The target is a polymerase beta nucleotidyltransferase domain-containing protein from the PVC group.

Target sequence: MLVSGMERGSLLKTMRSALEAVYGRRLRGVLLYGSEAHGESRTDSDIDVLVLLDRVADIGDEISRCLEALYPVALKVGRRISAKPVDAQQYESLNCPLYQQVHREGVAG

Starting minibinder sequence: MSRREEEIERAEIEALYRIDHRIFILFQLLEGFEEEGPGGMDPEQAKKLLKAFKRNLRKFDRDIEELEELIRER

Every structure and binding outcome we look at is computed rather than measured.

## Mutant 1

We begin with p.Tyr17His/p.Gln28Lys, and predicted binding moves upward. Both changes sit on the binder's first helix. His17 keeps the backbone hydrogen bond to target Tyr71 but gives up packing against target Leu75. Lys28, like the glutamine before it, lies against target Leu67 and hydrogen-bonds to target Ser82, now with a charged donor. These contacts don't explain the gain. We carry both changes forward as our baseline.

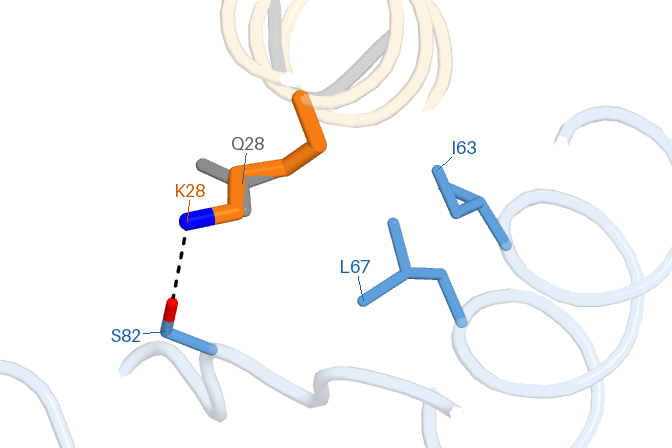
Here is p.Gln28Lys beside target Ile63, Leu67 and Ser82, with the old side chain gray, the new one orange and the target's residues blue. Dashes in these pictures mark polar contacts in a single prediction; the description keeps to bonds found in a majority of the models.

## Mutant 2

Next, p.Asp20Asn/p.Ile25Val/p.Glu35Pro/p.Lys59Pro is predicted to make a looser binder than the baseline. Neutral Asn20 reduces a salt bridge with target Arg80 to a hydrogen bond, and the shorter Val25 loses target Ser64. The prolines remove salt bridges to target Lys84 and Glu68 and may strain the helices, although binder Glu36 picks up the lysine. We keep none of these changes.

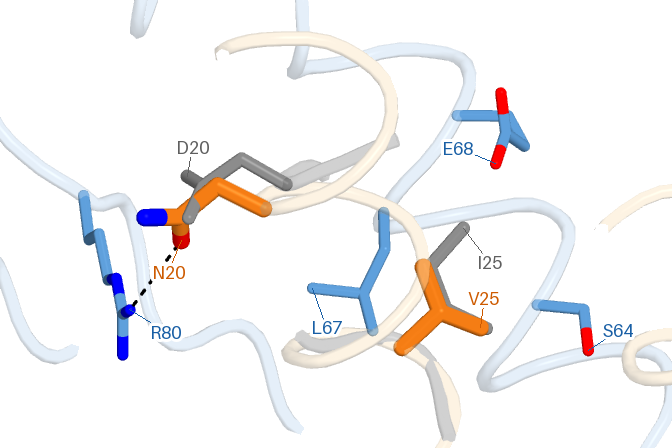
We see p.Ile25Val/p.Asp20Asn with target Ser64, Leu67, Glu68 and Arg80.

## Mutant 3

If the binder acquires p.Arg22Glu/p.Leu49Ala, the complex is expected to be less stable. Reversing the charge at binder position 22 breaks its salt bridge to target Glu68, and binder Lys59 loses that partner too. On the second helix, Ala49 no longer reaches target Ile59. Either the charge or the lost packing could be responsible, and the baseline stands.

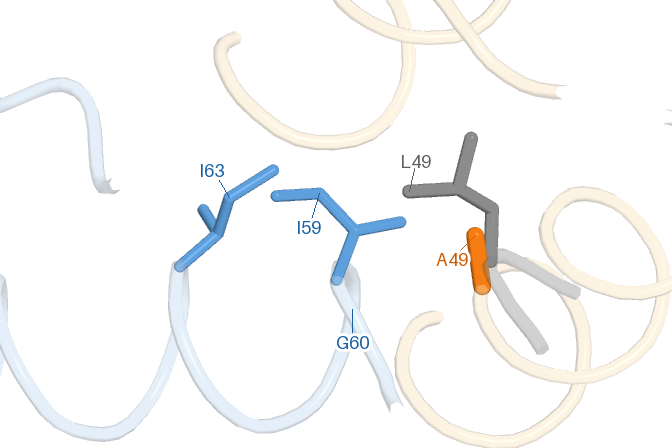
This view shows p.Leu49Ala near target Ile59, Gly60 and Ile63.

## Mutant 4

With p.Arg18Lys/p.Leu29Asn, predicted affinity is greatly diminished versus the baseline. Binder Arg18 offers target Tyr71 both packing and a backbone hydrogen bond, whereas lysine only grazes it. Binder Leu29 covers target Gly60 and Ile63, a nonpolar patch that the polar asparagine hardly engages and probably suits poorly. We leave the pair behind.

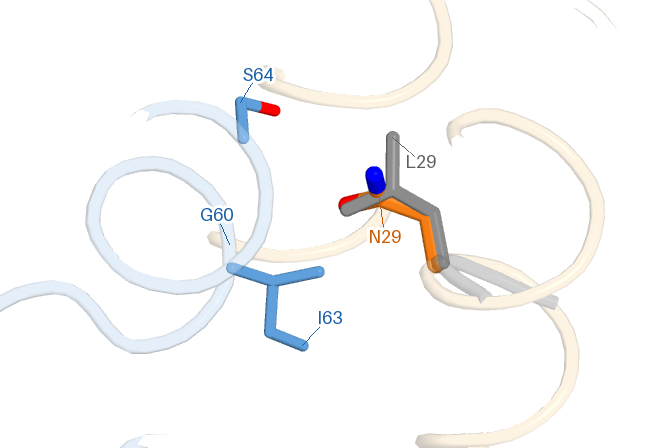
Target Gly60, Ile63 and Ser64 are drawn around p.Leu29Asn.

## Mutant 5

The prediction for p.His17Phe/p.Ile19Val/p.His21Tyr places it about level with the baseline. Phe17 spreads across target Tyr71, Ala74, Leu75 and Gly78. Tyr21 keeps the histidine's contacts and adds target Ala74, while binder position 19 has no lasting contact either way. But binder Arg18 loses its backbone hydrogen bond to target Tyr71, and binder Phe24 leaves target Leu67. Perhaps the gains and losses cancel; the baseline stays.

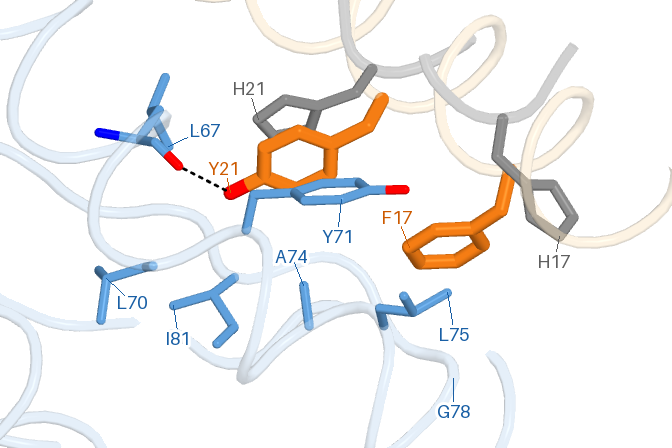
Here p.His21Tyr/p.His17Phe appears with target Leu67, Tyr71, Ala74, Leu75 and Gly78.

## Mutant 6

For p.Phe24Glu/p.Ile25Gly/p.Leu49His/p.Arg55Ile, the direction of predicted binding is steeply downward. The mutant has no reliable placement on the target, so we can only consider what it replaces. In the baseline, which we keep, Phe24 spans target Leu67, Arg80, Ile81 and Ser82, Ile25 shares that leucine, and Leu49 meets target Ile59. Removing three hydrophobic side chains, along with binder Arg55's salt bridge to target Asp61, plausibly leaves too little to hold on with.

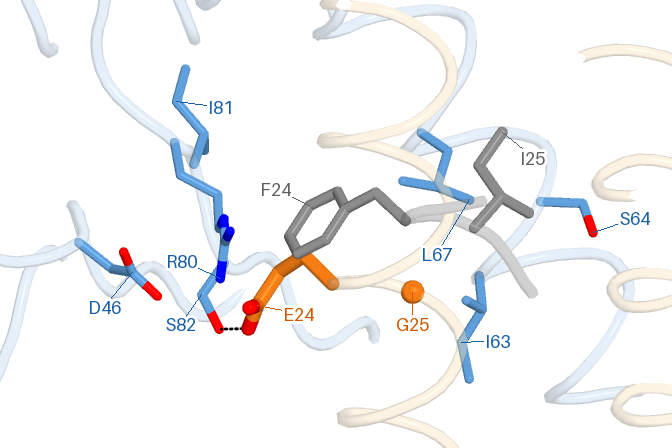
We see p.Phe24Glu/p.Ile25Gly alongside target Ser64, Leu67, Arg80, Ile81 and Ser82.

## Mutant 7

The pair p.Phe24Ala/p.Leu29Ala gives a far looser binder in the prediction. The alanines merely brush target Leu67 and Ile63, and position 24's packing along the target's Arg80 to Ser82 stretch is gone. Binder Ile25 and Lys28 find extra contacts, apparently too little to replace two large nonpolar side chains. Neither change goes forward.

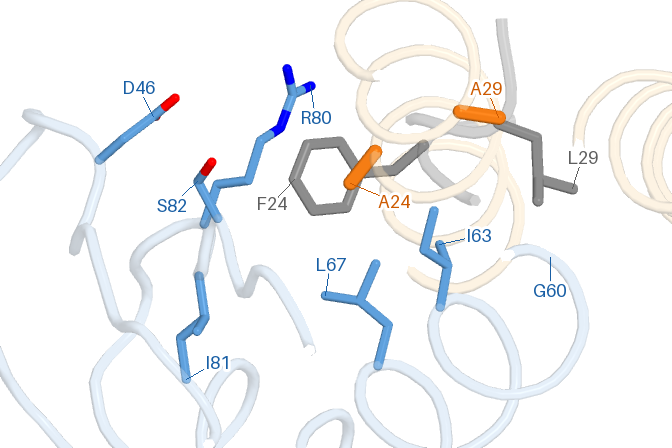
This is p.Phe24Ala/p.Leu29Ala among target Gly60, Ile63, Leu67 and Arg80 to Ser82.

## Mutant 8

Assuming the binder takes on p.Asp20Ser/p.Phe24Met/p.Lys51Arg/p.Arg74Ala, the modelled complex becomes less stable. Ser20 cannot form the salt bridge to target Arg80, and Met24 retains only that arginine from the phenylalanine's broad footprint. Binder Arg51 gains a salt bridge to target Asp58, while the binder's last residue still has no steady partner. The losses around target Arg80 seem to outweigh the new bridge, and we stay with the baseline.

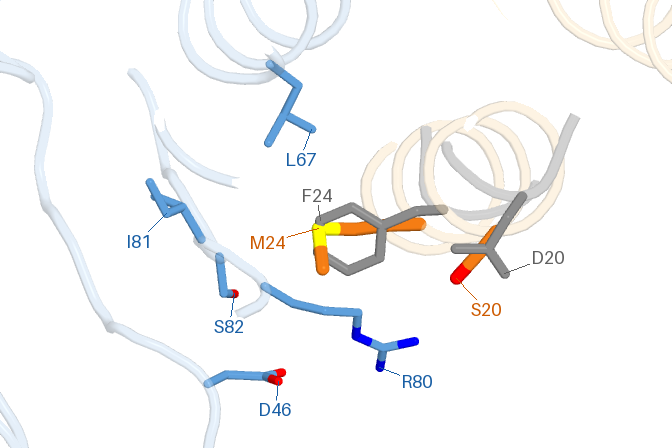
Target Leu67, Arg80, Ile81 and Ser82 accompany p.Phe24Met/p.Asp20Ser.

## Mutant 9

Where does p.Arg18Met/p.Phe24Gly/p.Lys28Asp stand? Its computed affinity is diminished, so we set it aside. Met18 preserves the contacts with target Tyr71, but Gly24 has no side chain to fill the ring's place. Asp28 keeps the hydrogen bond to target Ser82 and adds one to the backbone of target Ala83, which may cushion the lost packing.

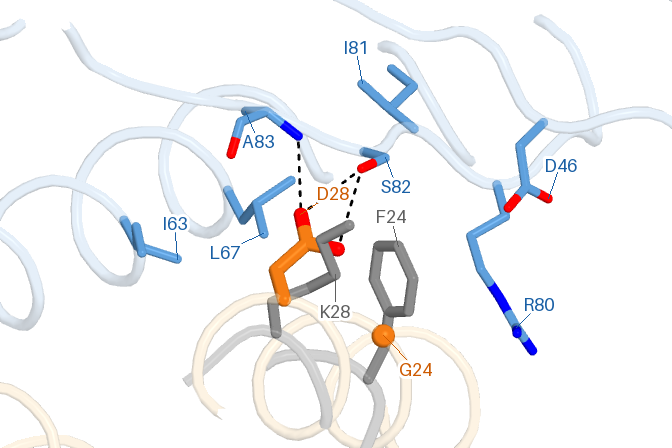
Here is p.Lys28Asp/p.Phe24Gly with target Leu67, Arg80, Ser82 and Ala83.

## Mutant 10

Modelled against the target, p.His17Trp/p.Phe24Gln/p.Ile25Trp falls far below the baseline. No dependable bound arrangement emerges, so the new contacts are unknown. Tryptophan may be too bulky where binder Ile25 fits against target Ser64 and Leu67, and glutamine puts a polar amide in place of a well-packed ring. We drop all three changes.

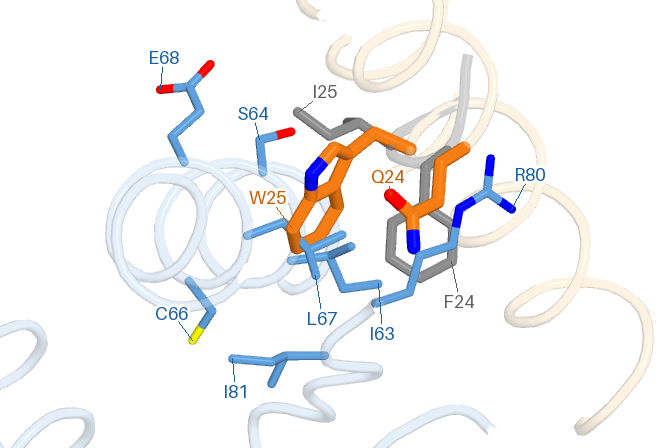
With the mutant laid onto the earlier design's pose, p.Phe24Gln/p.Ile25Trp appears beside target Ser64, Leu67, Arg80 and Ile81.

## Mutant 11

With p.Arg18Lys/p.Phe24Met/p.Lys28Tyr/p.Glu35Ala, predicted binding heads sharply downward. Again, we cannot say with confidence how the binder sits. Alanine cannot maintain binder Glu35's salt bridge to target Lys84, and a rigid tyrosine may fit badly where flexible Lys28 reaches target Ser82. We cannot separate the four effects, and the baseline holds.

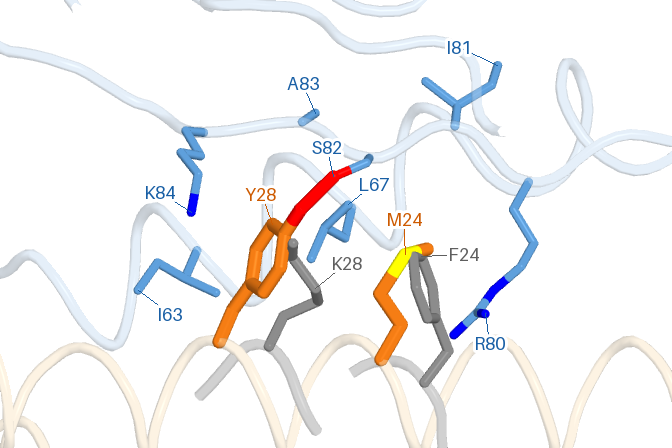
This view shows p.Lys28Tyr/p.Phe24Met with target Leu67 and Arg80 to Lys84.

## Mutant 12

Now p.His17Phe/p.Phe24Met/p.Leu29Ile is predicted to make a tighter binder than the baseline. Phe17 trades a backbone hydrogen bond for packing across target Tyr71, Ala74, Leu75 and Gly78, a largely nonpolar surface suited to its ring. Met24 releases target Leu67 but follows target Arg80, Ile81 and Ser82, and Ile29 keeps target Ile63. Binder Arg18 takes over from Lys59 in pairing with target Glu68.

Notice that we have met Phe17 and Met24 before, in mutants that made no gain, so their value probably depends on the accompanying changes. All three enter the baseline together.

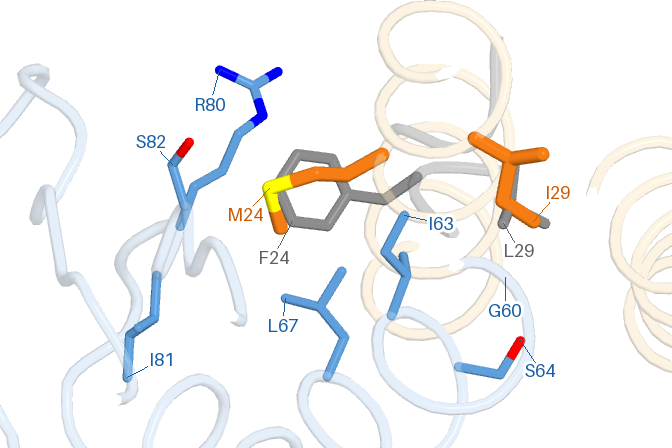
We see p.Phe24Met/p.Leu29Ile beside target Gly60, Ile63, Leu67 and Arg80 to Ser82.

## Mutant 13

Should the binder acquire p.Ile8Leu/p.His21Tyr/p.Arg22Ser/p.Gln45Thr, the complex is expected to be much less stable. Its geometry is too uncertain to read. In the baseline, binder Ile8 and Gln45 have little or no contact with the target, and Tyr21 is tolerated in mutant 5. Suspicion therefore falls on losing binder Arg22's salt bridge to target Glu68, though that change is not isolated. We keep the baseline.

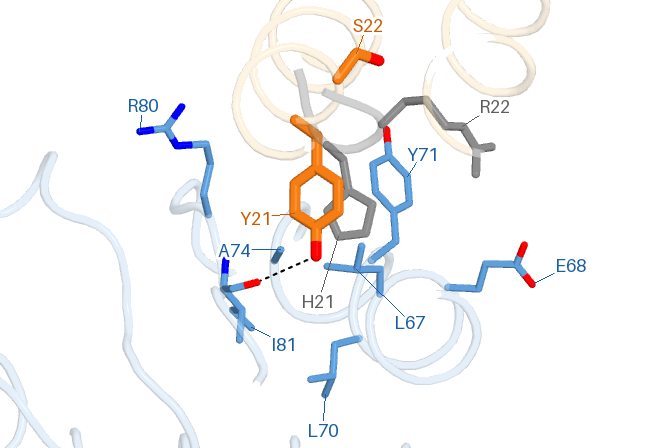
Target Leu67, Glu68, Tyr71 and Ala74 are shown with p.His21Tyr/p.Arg22Ser.

## Mutant 14

For p.Phe17Lys/p.Arg22Lys/p.Met24Phe/p.Glu35Tyr, modelled affinity is reduced versus the baseline. Lys17 exchanges the ring's broad packing for a backbone hydrogen bond to target Tyr71. Lys22, though still positive, fails to keep the salt bridge to target Glu68, and Tyr35 forfeits the one to target Lys84. Phe24 recovers target Leu67, seemingly too little compensation, and we pass over this mutant.

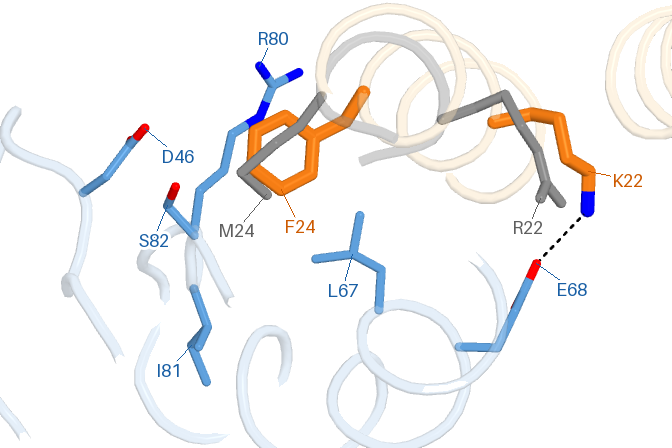
Here p.Met24Phe/p.Arg22Lys appears with target Leu67, Glu68 and Arg80 to Ser82.

## Mutant 15

The computed comparison puts p.Arg18Gln/p.Leu49Met below the baseline. Gln18 holds on to target Tyr71 but lacks the charge for a salt bridge with target Glu68. That glutamate pairs with binder Lys59 again and loses its packing with binder Ile25. Since Met49 still meets target Ile59, position 18 is the likelier cause. We adopt neither change.

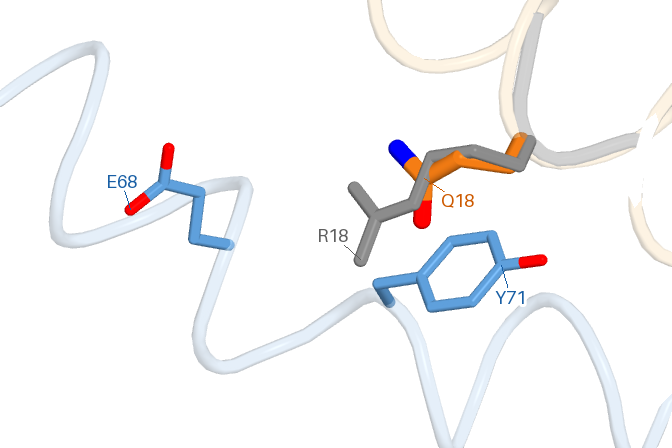
This is p.Arg18Gln next to target Glu68 and Tyr71.

## Mutant 16

Turning to p.Ile25Leu/p.Lys28Arg/p.Gln45Met, predicted binding goes down. Leu25 stays on target Leu67 but swaps target Glu68 for Ile63 and Ser64. Arg28 adds a hydrogen bond to the backbone of target Ala83 while packing less against target Ser82, and Met45 gives up only glancing contacts. Nothing here clearly accounts for the decline, and the baseline remains.

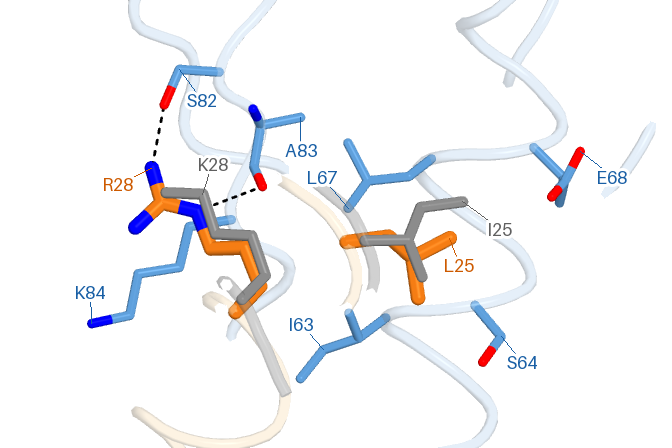
We see p.Lys28Arg/p.Ile25Leu among target Ile63, Ser64, Leu67, Glu68, Ser82 and Ala83.

## Mutant 17

The set p.Glu14Asp/p.Phe17Met/p.Arg22Ala/p.Leu49Phe is expected to make the binder much looser, and it yields no trustworthy complex. It removes the ring covering target Tyr71 and Leu75, along with an arginine paired with target Glu68. Phenylalanine might also crowd the spot where binder Leu49 meets target Ile59. These remain guesses from the old contacts, and we retain the baseline.

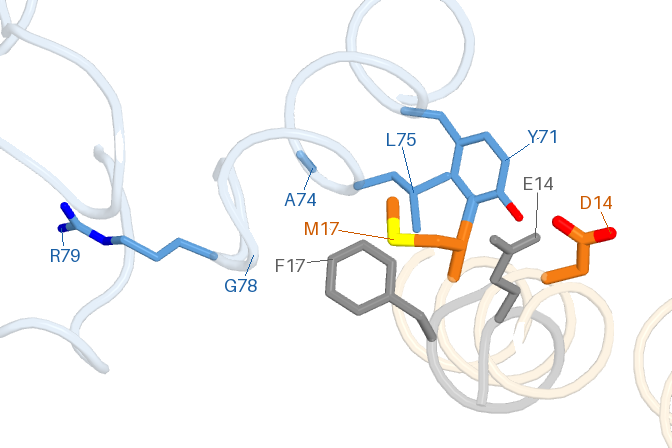
Target Tyr71, Ala74, Leu75, Gly78 and Arg79 accompany p.Phe17Met/p.Glu14Asp.

## Mutant 18

Give the binder p.Arg18Asn/p.Asp20Glu/p.Arg55Lys, and the predicted complex is far less stable. The changed positions lose their salt bridges to target Glu68, Arg80 and Asp61, respectively, although binder Lys59 regains the first of those partners. Glu20 and Lys55 both preserve charge, which suggests that these pairings also depend on side-chain length and shape. We discard the set.

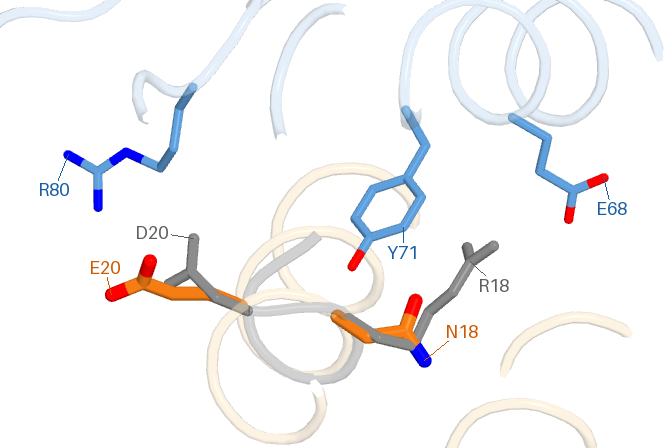
Here is p.Arg18Asn/p.Asp20Glu with target Glu68, Tyr71 and Arg80.

## Mutant 19

With p.Glu14Lys/p.His21Tyr/p.Lys51Arg/p.Ala52Ser, predicted affinity is improved over the baseline. Lys14 rests against target Leu75, which the glutamate only skims. Tyr21 keeps the hydrogen bond to target Leu67's backbone, and its larger ring extends the packing to target Ala74 and Arg80. On the second helix, Ser52 stays against target Gly60 and adds a hydrogen bond to target Asp61's backbone, while Arg51 finds no lasting partner. The added contacts may share the credit, and we keep all four changes.

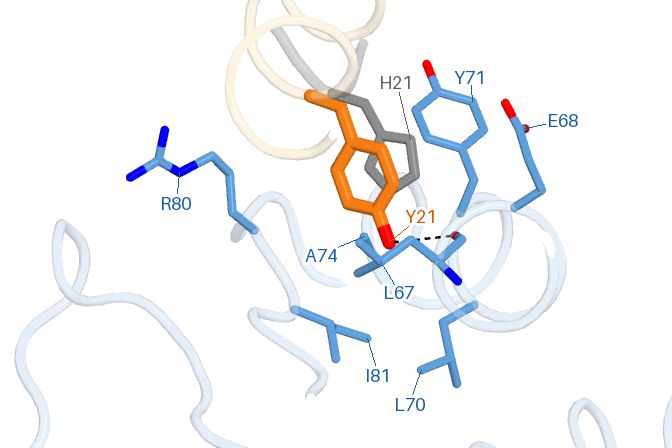
This view shows p.His21Tyr with target Leu67, Tyr71, Ala74 and Arg80.

## The design and its target

Mutant 19 is our best design overall, with a confidently modelled interface and predicted binding far better than the start's. It combines the changes from mutants 1, 12 and 19.

Final sequence: MSRREEEIERAEIKALFRIDYRIMILFKILEGFEEEGPGGMDPEQAKKLLRSFKRNLRKFDRDIEELEELIRER

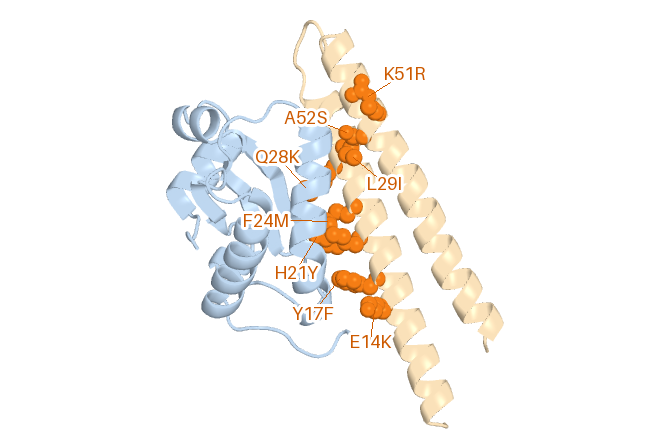
In the whole final complex, the target is pale blue and the binder pale orange, with side chains that differ from the start as orange spheres.

So what does this target want? Our changes always come in groups, so each preference is an inference. The predictions favor a first helix with aromatic Phe17 and Tyr21 around target Tyr71 and Ala74, a large nonpolar methionine or phenylalanine at position 24 along target Arg80 to Ser82, Ile25 on target Leu67, and isoleucine or leucine at position 29 on target Ile63.

Around that core, they favor binder Arg18 and Arg22 facing target Glu68, Asp20 facing target Arg80, Glu35 facing target Lys84, and Lys28 hydrogen-bonding to target Ser82. On the second helix, they favor Leu49 against target Ile59 and a small residue such as Ser52 over target Gly60.

They weigh against small or polar replacements at binder positions 24, 25, 29 and 49, and against disturbing the first helix's salt bridges, even with a side chain of the same charge.